The target was a plasmid stabilization protein from Planctomycetia, or possibly one domain of it: MSYEIKLTRRALDDLDRLAGESRAEIDHLTRRFFEALARLEAMPLSCGLAYEDRLFREEIRHLLFKVHKGRSFRALFSIRGDAVWVLAVRGPGERPIRPEDLDD

The starting binder was a nanobody (VHH): EVQLQASGGGFVQPGGSLRLSCAASGYSASSYLIGWFRQAPGKEREFVSAIIRFGGGTTYYADSVKGRFTISRDNSKNTVYLQMNSLRAEDTATYYCAPLLSYGPRRASDEAAYWGQGTQVTVSS

Backbone model:
Amino acid sequence: MSYEIKLTRRALDDLDRLAGESRAEIDHLTRRFFEALARLEAMPLSCGLAYEDRLFREEIRHLLFKVHKGRSFRALFSIRGDAVWVLAVRGPGERPIRPEDLDD
Amino acid sequence: EVQLQASGGGFVQPGGSLRLSCAASGYSASSYLIGWFRQAPGKEREFVSAIIRFGGGTTYYADSVKGRFTISRDNSKNTVYLQMNSLRAEDTATYYCAPLLSYGPRRASDEAAYWGQGTQVTVSS
């Protein structure tokens, strides 16, 4: 069974924020992100619980992916039926996100 | 934000062909999943086709266009194409390209991050 991937506006904005104004960095970060999403299409439960999980009413997991040498980026997601919702992307060293950070 | 510009529309006889282009004016994560939609007068905008702009380029098609339309990309030109063959009168519509917010095995999303201007396709004798 494969899952539908749903991207929030916030998650895409996070990628642009993390890449800054550099074309090369936007291309690299976004490519690595979308390559990593294949794991969410196939096996989202293979990803562990996010640090943020206990702050949310629903289960929050994170997908770690590398863009550069060193510490990983994190795609925060939840599983809702047969879809995986990517809620936010965190760069290395960024603080854990809180539920109010995801409110519009 | 990156602007997506659809172009290449025109008048064509039934059975004819057109190629639409969707050129991005810049670079953003939001432009890596691109879809084509169309809207005829008095009708709801409907999904046509989508492509992921990296790797092997997974593609999606509405049932009404499968086998007749082909979506492709040229990343060096930051452009996605929709080749439309065997055109029919019911393909007459304004065609839009837009960045999508979802993808998956059942269908590509019918929700876009934002909408640009469209290009008119008219299939008539």

Residues are numbered sequentially along each chain, without an antibody numbering scheme. All structures and changes in binding described here were predicted, not measured.

The site spanned the target's N-terminal strand (E4 to L7), nearby D82 to W85, and helical surfaces from R9 to E41. The binder's CDR1 lay against the helices, while CDR3 paired with the strand through backbone hydrogen bonds from L101 to target L7 and from Y103 to target I5. Each design was compared with its parent sequence, the best found up to that point.

## Design 1

For Y to D at position 27, A to D at 29 and P to Q at 105, predicted binding was far lower, with no reliable docking. In the parent, binder Y27 had hydrogen-bonded to target R23, A29 had rested on target L15, and P105 on target S2. Aspartate at 29 plausibly suited neither greasy L15 nor neighbouring acidic D16, although no replacement was tested alone.

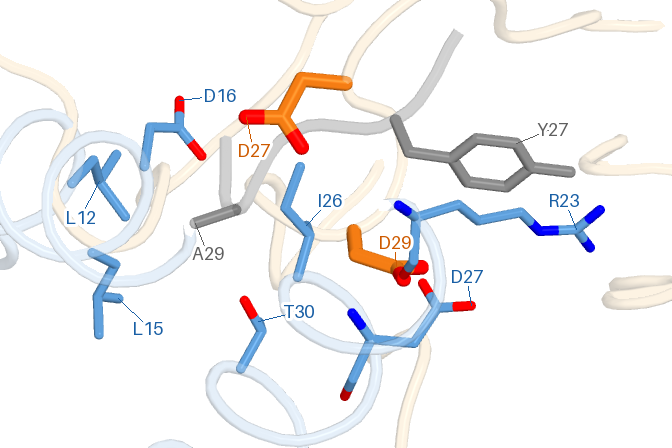
A29D and Y27D overlaid on the parent's pose near target L15, D16 and R23, with old side chains gray, new ones orange and target residues blue. These views use one predicted model apiece and draw its polar contacts as dashes; only those that persist from model to model count as bonds in the text.

## Design 2

Where Y to K at position 32 and R to Y at 53 were made, computed affinity climbed. Binder Y32 had hydrogen-bonded to target D27; lysine formed a salt bridge there and still lay against target T30. Position 53, in CDR2, made no lasting contact before or after, so charge pairing was the likelier, though unproven, explanation. Both replacements were carried forward.

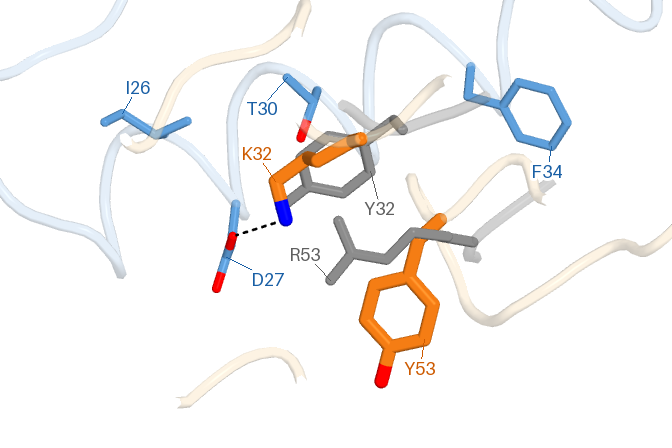
Y32K and R53Y with target I26, D27, T30 and F34.

## Design 3

According to the prediction, the variant with A to L at position 29, K to Y at 32 and F to D at 54 bound far worse than the parent sequence. No trustworthy complex emerged. The replacements removed the lysine paired with target D27, enlarged a residue facing target L15, and put a charge where binder F54 had met target T30, F33 and F34. Any might have contributed.

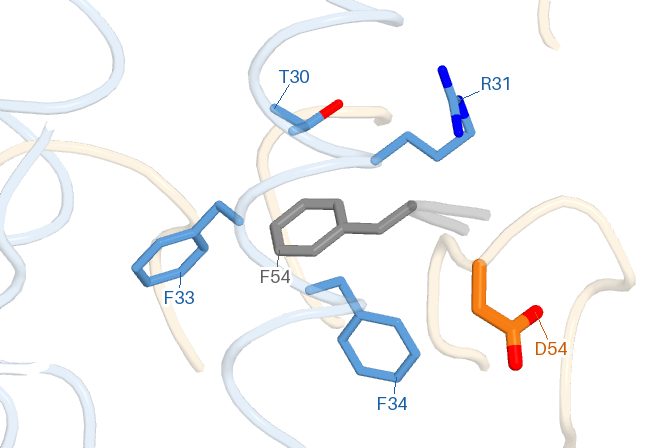
F54D overlaid on the parent's pose near target T30, R31, F33 and F34.

## Design 4

Combining K to N at position 32, F to S at 54 and L to D at 101 seemed, in the model, to hurt binding severely, leaving the binder's placement uncertain. Asparagine could not form a salt bridge with target D27, and serine offered target F34 little nonpolar surface. Aspartate may also have unsettled the CDR3 backbone paired with target L7.

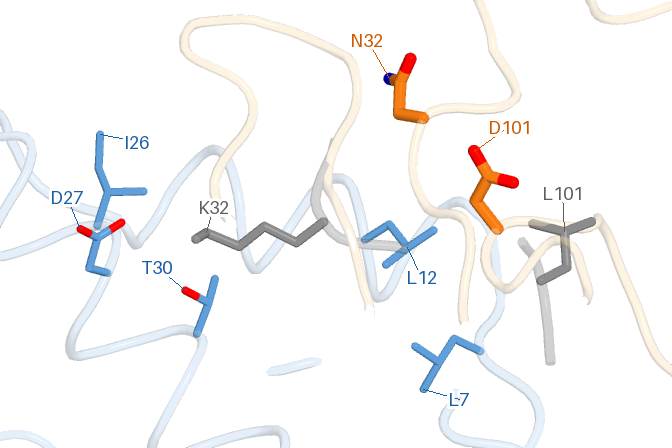
L101D and K32N with target L7, L12, D27 and T30.

## Design 5

For G to F at position 104 and R to E at 106, predicted binding was much lower, without a dependable bound structure. Binder G104 had only grazed target E4, while R106 had formed a salt bridge with target D82. Reversing that charge probably introduced repulsion, and phenylalanine may have restricted the loop.

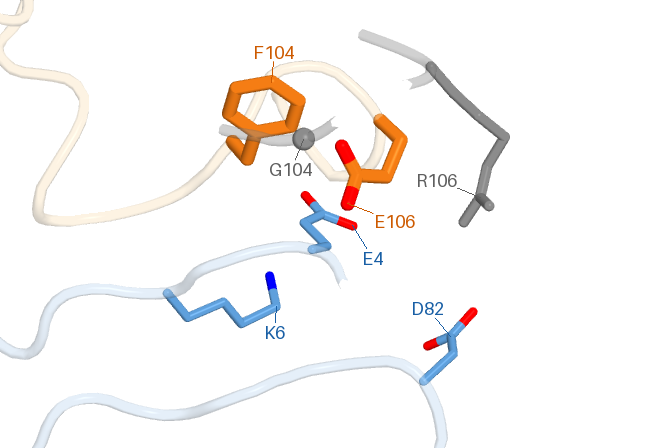
G104F and R106E overlaid on the parent's pose near target E4, K6 and D82.

## Design 6

Where K to F at position 32, Y to F at 103 and P to R at 105 were made, modelled affinity slipped. Binder F32 spread across target I26, D27, T30 and F34 but lacked the salt bridge. F103 kept the tyrosine's contacts, and R105 newly reached target E41. The added packing may not have repaid the lost charge pair.

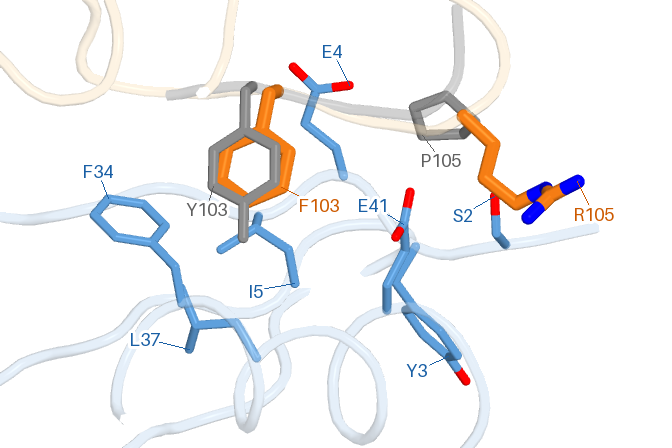
Y103F and P105R with target S2, I5, F34, L37 and E41.

## Design 7

According to the prediction, the variant with S to Y at position 30 bound better than the parent sequence. This CDR1 serine had scarcely reached target L12 and D16. Tyrosine lay against target L12 and D13 and hydrogen-bonded to D13 and the R9 backbone. A ring tipped with a hydroxyl apparently suited this partly greasy, partly polar patch, and the replacement was retained.

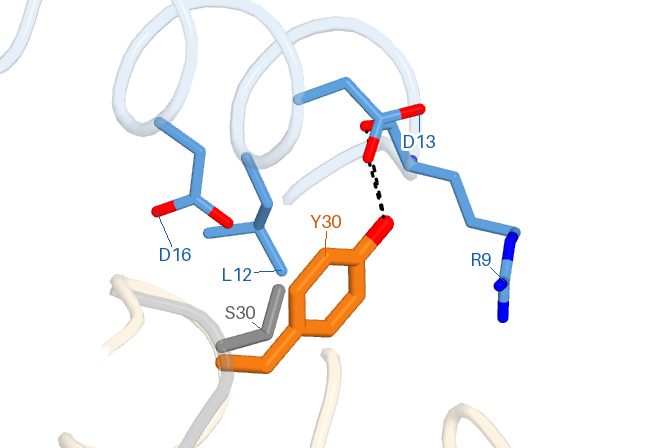
S30Y with target R9, L12, D13 and D16.

## Design 8

Pairing F to L at position 54 with S to R at 109 appeared neutral for computed binding. Leucine kept contact with target F34, exchanging T30 and R31 for E35, which suggested that an aromatic ring was dispensable. Binder S109 had merely brushed target E4, and arginine found no stable partner. The parent sequence was kept.

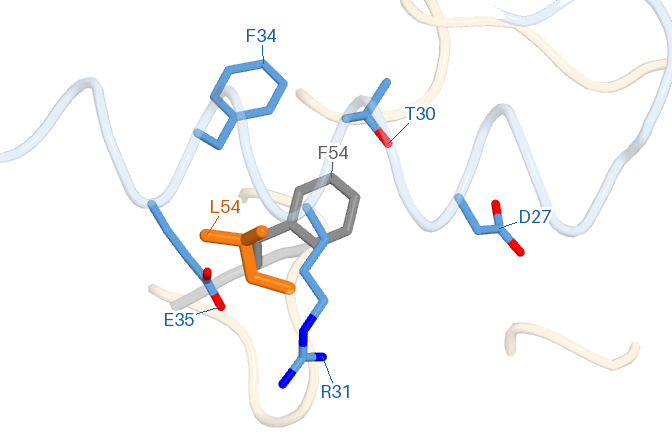
F54L with target T30, R31, F34 and E35.

## Design 9

For L to V at position 33, predicted binding was steady. The leucine had made no persistent target contact. Valine touched target F34, but binder Y103 lost contact with target L37, perhaps cancelling the gain. The replacement was not adopted.

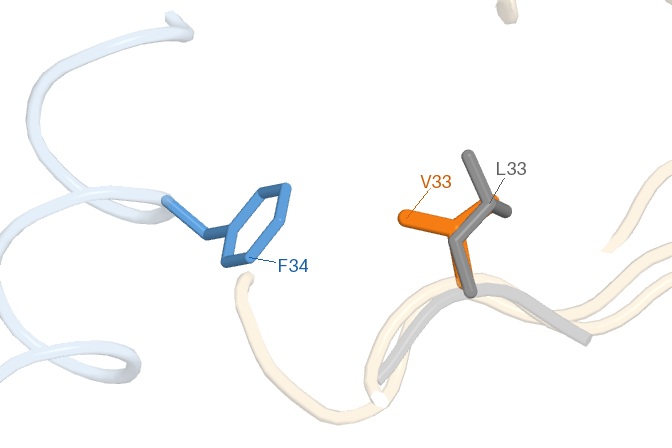
L33V with target F34.

## Design 10

Where Y to R at position 30 and S to T at 102 were made, computed affinity fell. Arginine formed salt bridges with target D13 and D16 but lost the tyrosine's bond to the target R9 backbone. Threonine still touched target K6 but lacked the serine's hydrogen bond to target E4. The new charge pairs, possibly weakened by solvent exposure, did not appear to compensate.

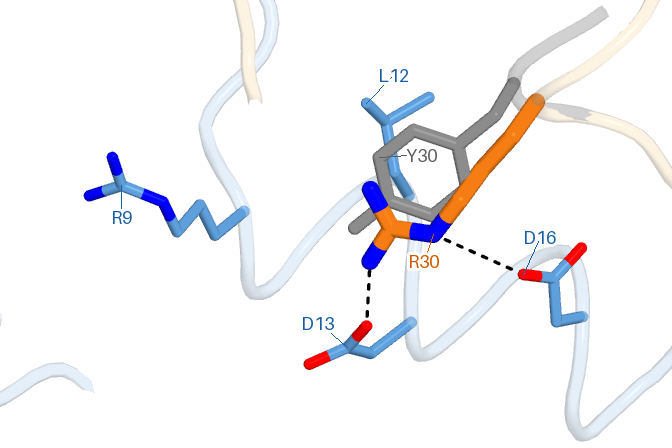
Y30R with target R9, L12, D13 and D16.

## Design 11

According to the prediction, the variant with F to G at position 54, T to R at 58 and S to W at 102 bound better than the parent sequence. Glycine gave up packing against target T30, R31 and F34, but binder Y53 and L33 now met T30 and F34, respectively. Position 58 in CDR2, previously unengaged, formed a salt bridge with target E41 and hydrogen-bonded to the F34 backbone. Tryptophan traded the serine's hydrogen bond for a broad footing on target E4, K6, A83 and W85. Either larger side chain could have driven the gain, and all three replacements were carried forward.

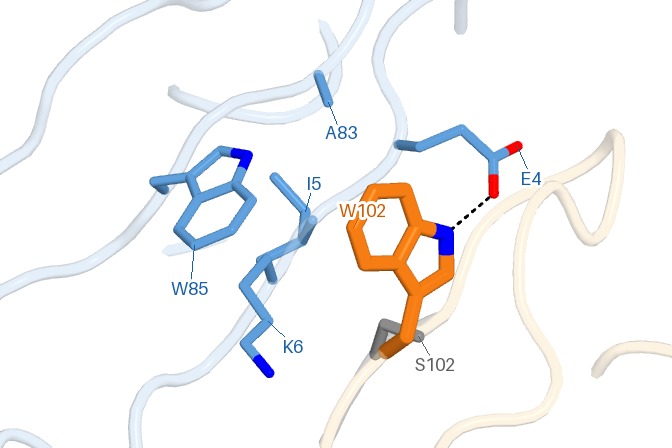
S102W with target E4, I5, K6, A83 and W85.

## Design 12

Introducing Y to L at position 30 with G to A at 55 seemed to weaken modelled binding. Leucine only skimmed target R9 and L12 and could not reproduce the tyrosine's hydrogen bonds. Position 55 remained marginal to the interface, although nearby binder R58 lost its bond to the target F34 backbone. Either change could have been responsible.

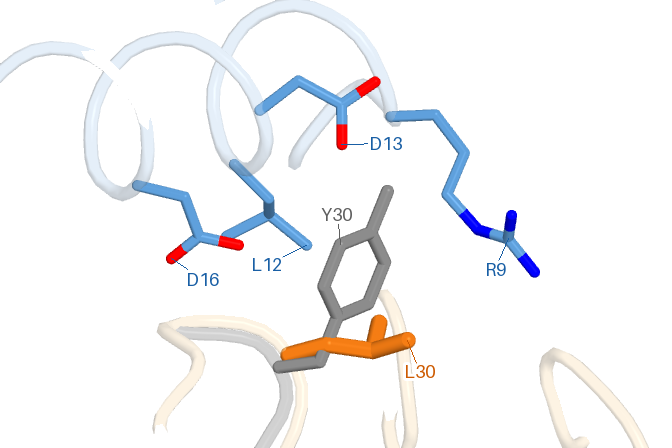
Y30L with target R9, L12, D13 and D16.

## Design 13

For Y to G at position 30 and K to Y at 32, predicted binding was far lower, and no convincing complex was obtained. CDR1 lost both the ring against target L12 and D13 and the charge paired with target D27. Because the starting binder had docked with S30 and Y32, these losses alone did not explain the severity; glycine may also have loosened the loop.

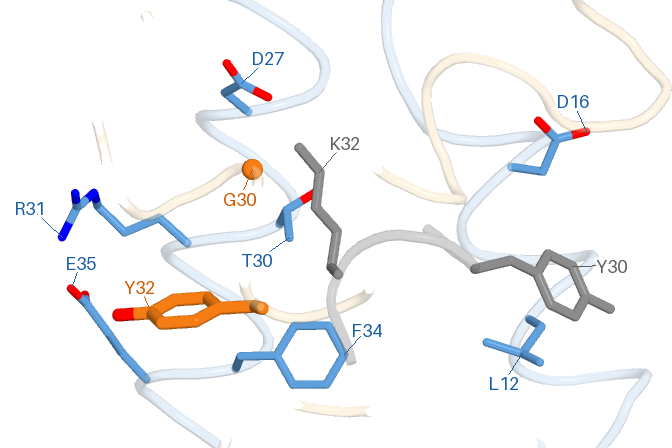
K32Y and Y30G with target L12, D16, D27, T30 and F34.

## Design 14

Where P to L at position 105 was made, computed affinity dropped sharply, and the binder's position became unreliable. Proline had only lightly touched target Y3 and E4, so contacts did not explain the result. Its rigidity may have helped shape CDR3, although design 6 had still docked with arginine there.

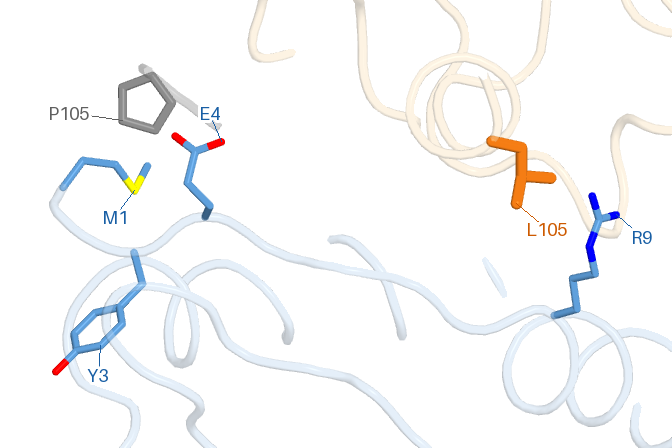
P105L overlaid on the parent's pose near target M1, Y3, E4 and R9.

## Design 15

According to the prediction, the variant with A to K at position 113 bound worse than the parent sequence. This CDR3 alanine had hydrogen-bonded through its backbone to target R9. Lysine lay against R9 without that bond, and the neighbouring positive charges probably repelled each other.

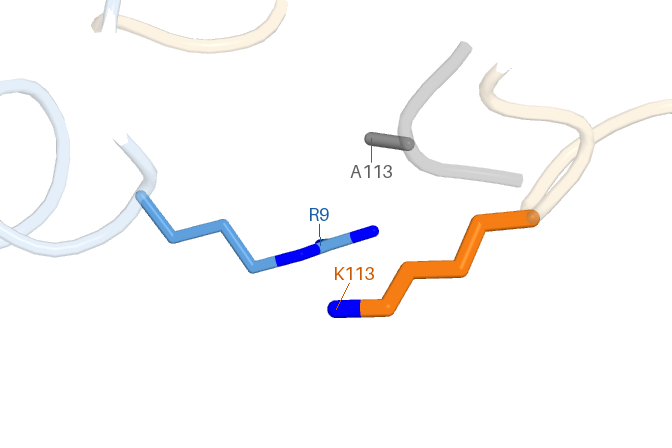
A113K beside target R9, with the parent binder overlaid on the new pose.

## Design 16

Making Y to Q at position 103 with R to H at 106 appeared to impair predicted binding. Glutamine kept the hydrogen bonds to target I5 and E41 but lost the ring's packing against I5, L37 and E41. Shorter, largely uncharged histidine gave up the salt bridge to target D82 and hydrogen bonds to target S2 and E4. Both losses plausibly mattered.

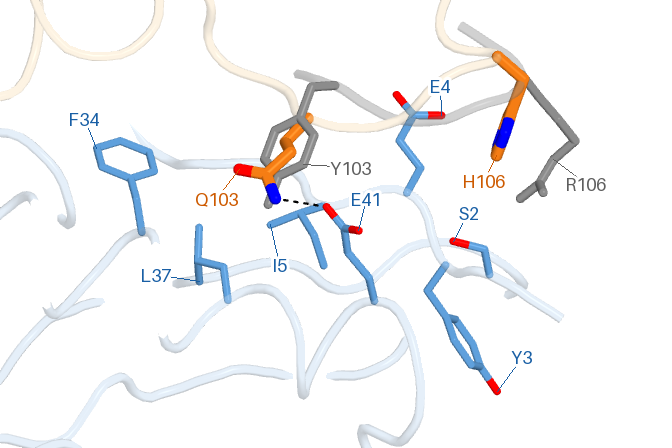
Y103Q and R106H with target S2, E4, I5, L37 and E41.

## What the predictions favored

Design 11 was the best overall, with a confidently modelled interface and far better predicted binding than the starting nanobody. It carried Y30, K32, Y53, G54, R58 and W102, in the sequence: EVQLQASGGGFVQPGGSLRLSCAASGYSAYSKLIGWFRQAPGKEREFVSAIIYGGGGRTYYADSVKGRFTISRDNSKNTVYLQMNSLRAEDTATYYCAPLLWYGPRRASDEAAYWGQGTQVTVSS

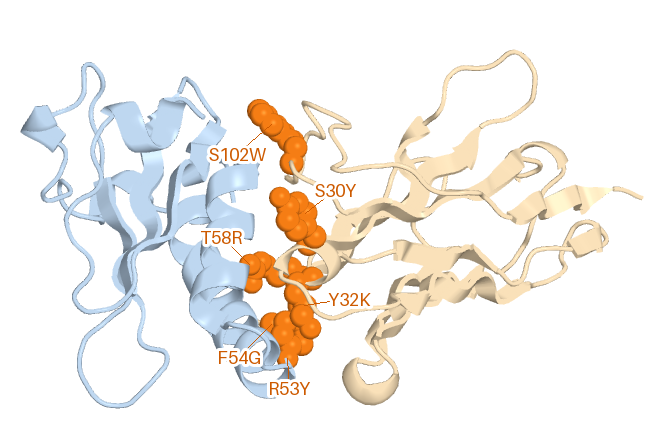
The whole final complex, with the target pale blue, the binder pale orange and side chains differing from the start as orange spheres.

On the helices, the predictions favored tyrosine at binder position 30, packing against target L12 and hydrogen-bonding to D13; this was the only gain traced to a single replacement. They also favored lysine at 32 opposite target D27 and arginine at 58 opposite target E41, each tested only in combination. Position 54 needed no large side chain in that setting.

Along the strand, the favored CDR3 kept backbone pairing with target I5 and L7, with tryptophan at 102 against target A83 and W85, an aromatic ring at 103 against target I5 and L37, and arginine at 106 for target D82. The predictions argued against leucine in place of binder P105 and a positive charge at 113 beside target R9. Less directly, they disfavored acidic residues at binder positions 29, 54, 101 and 106, and giving up Y30 or K32.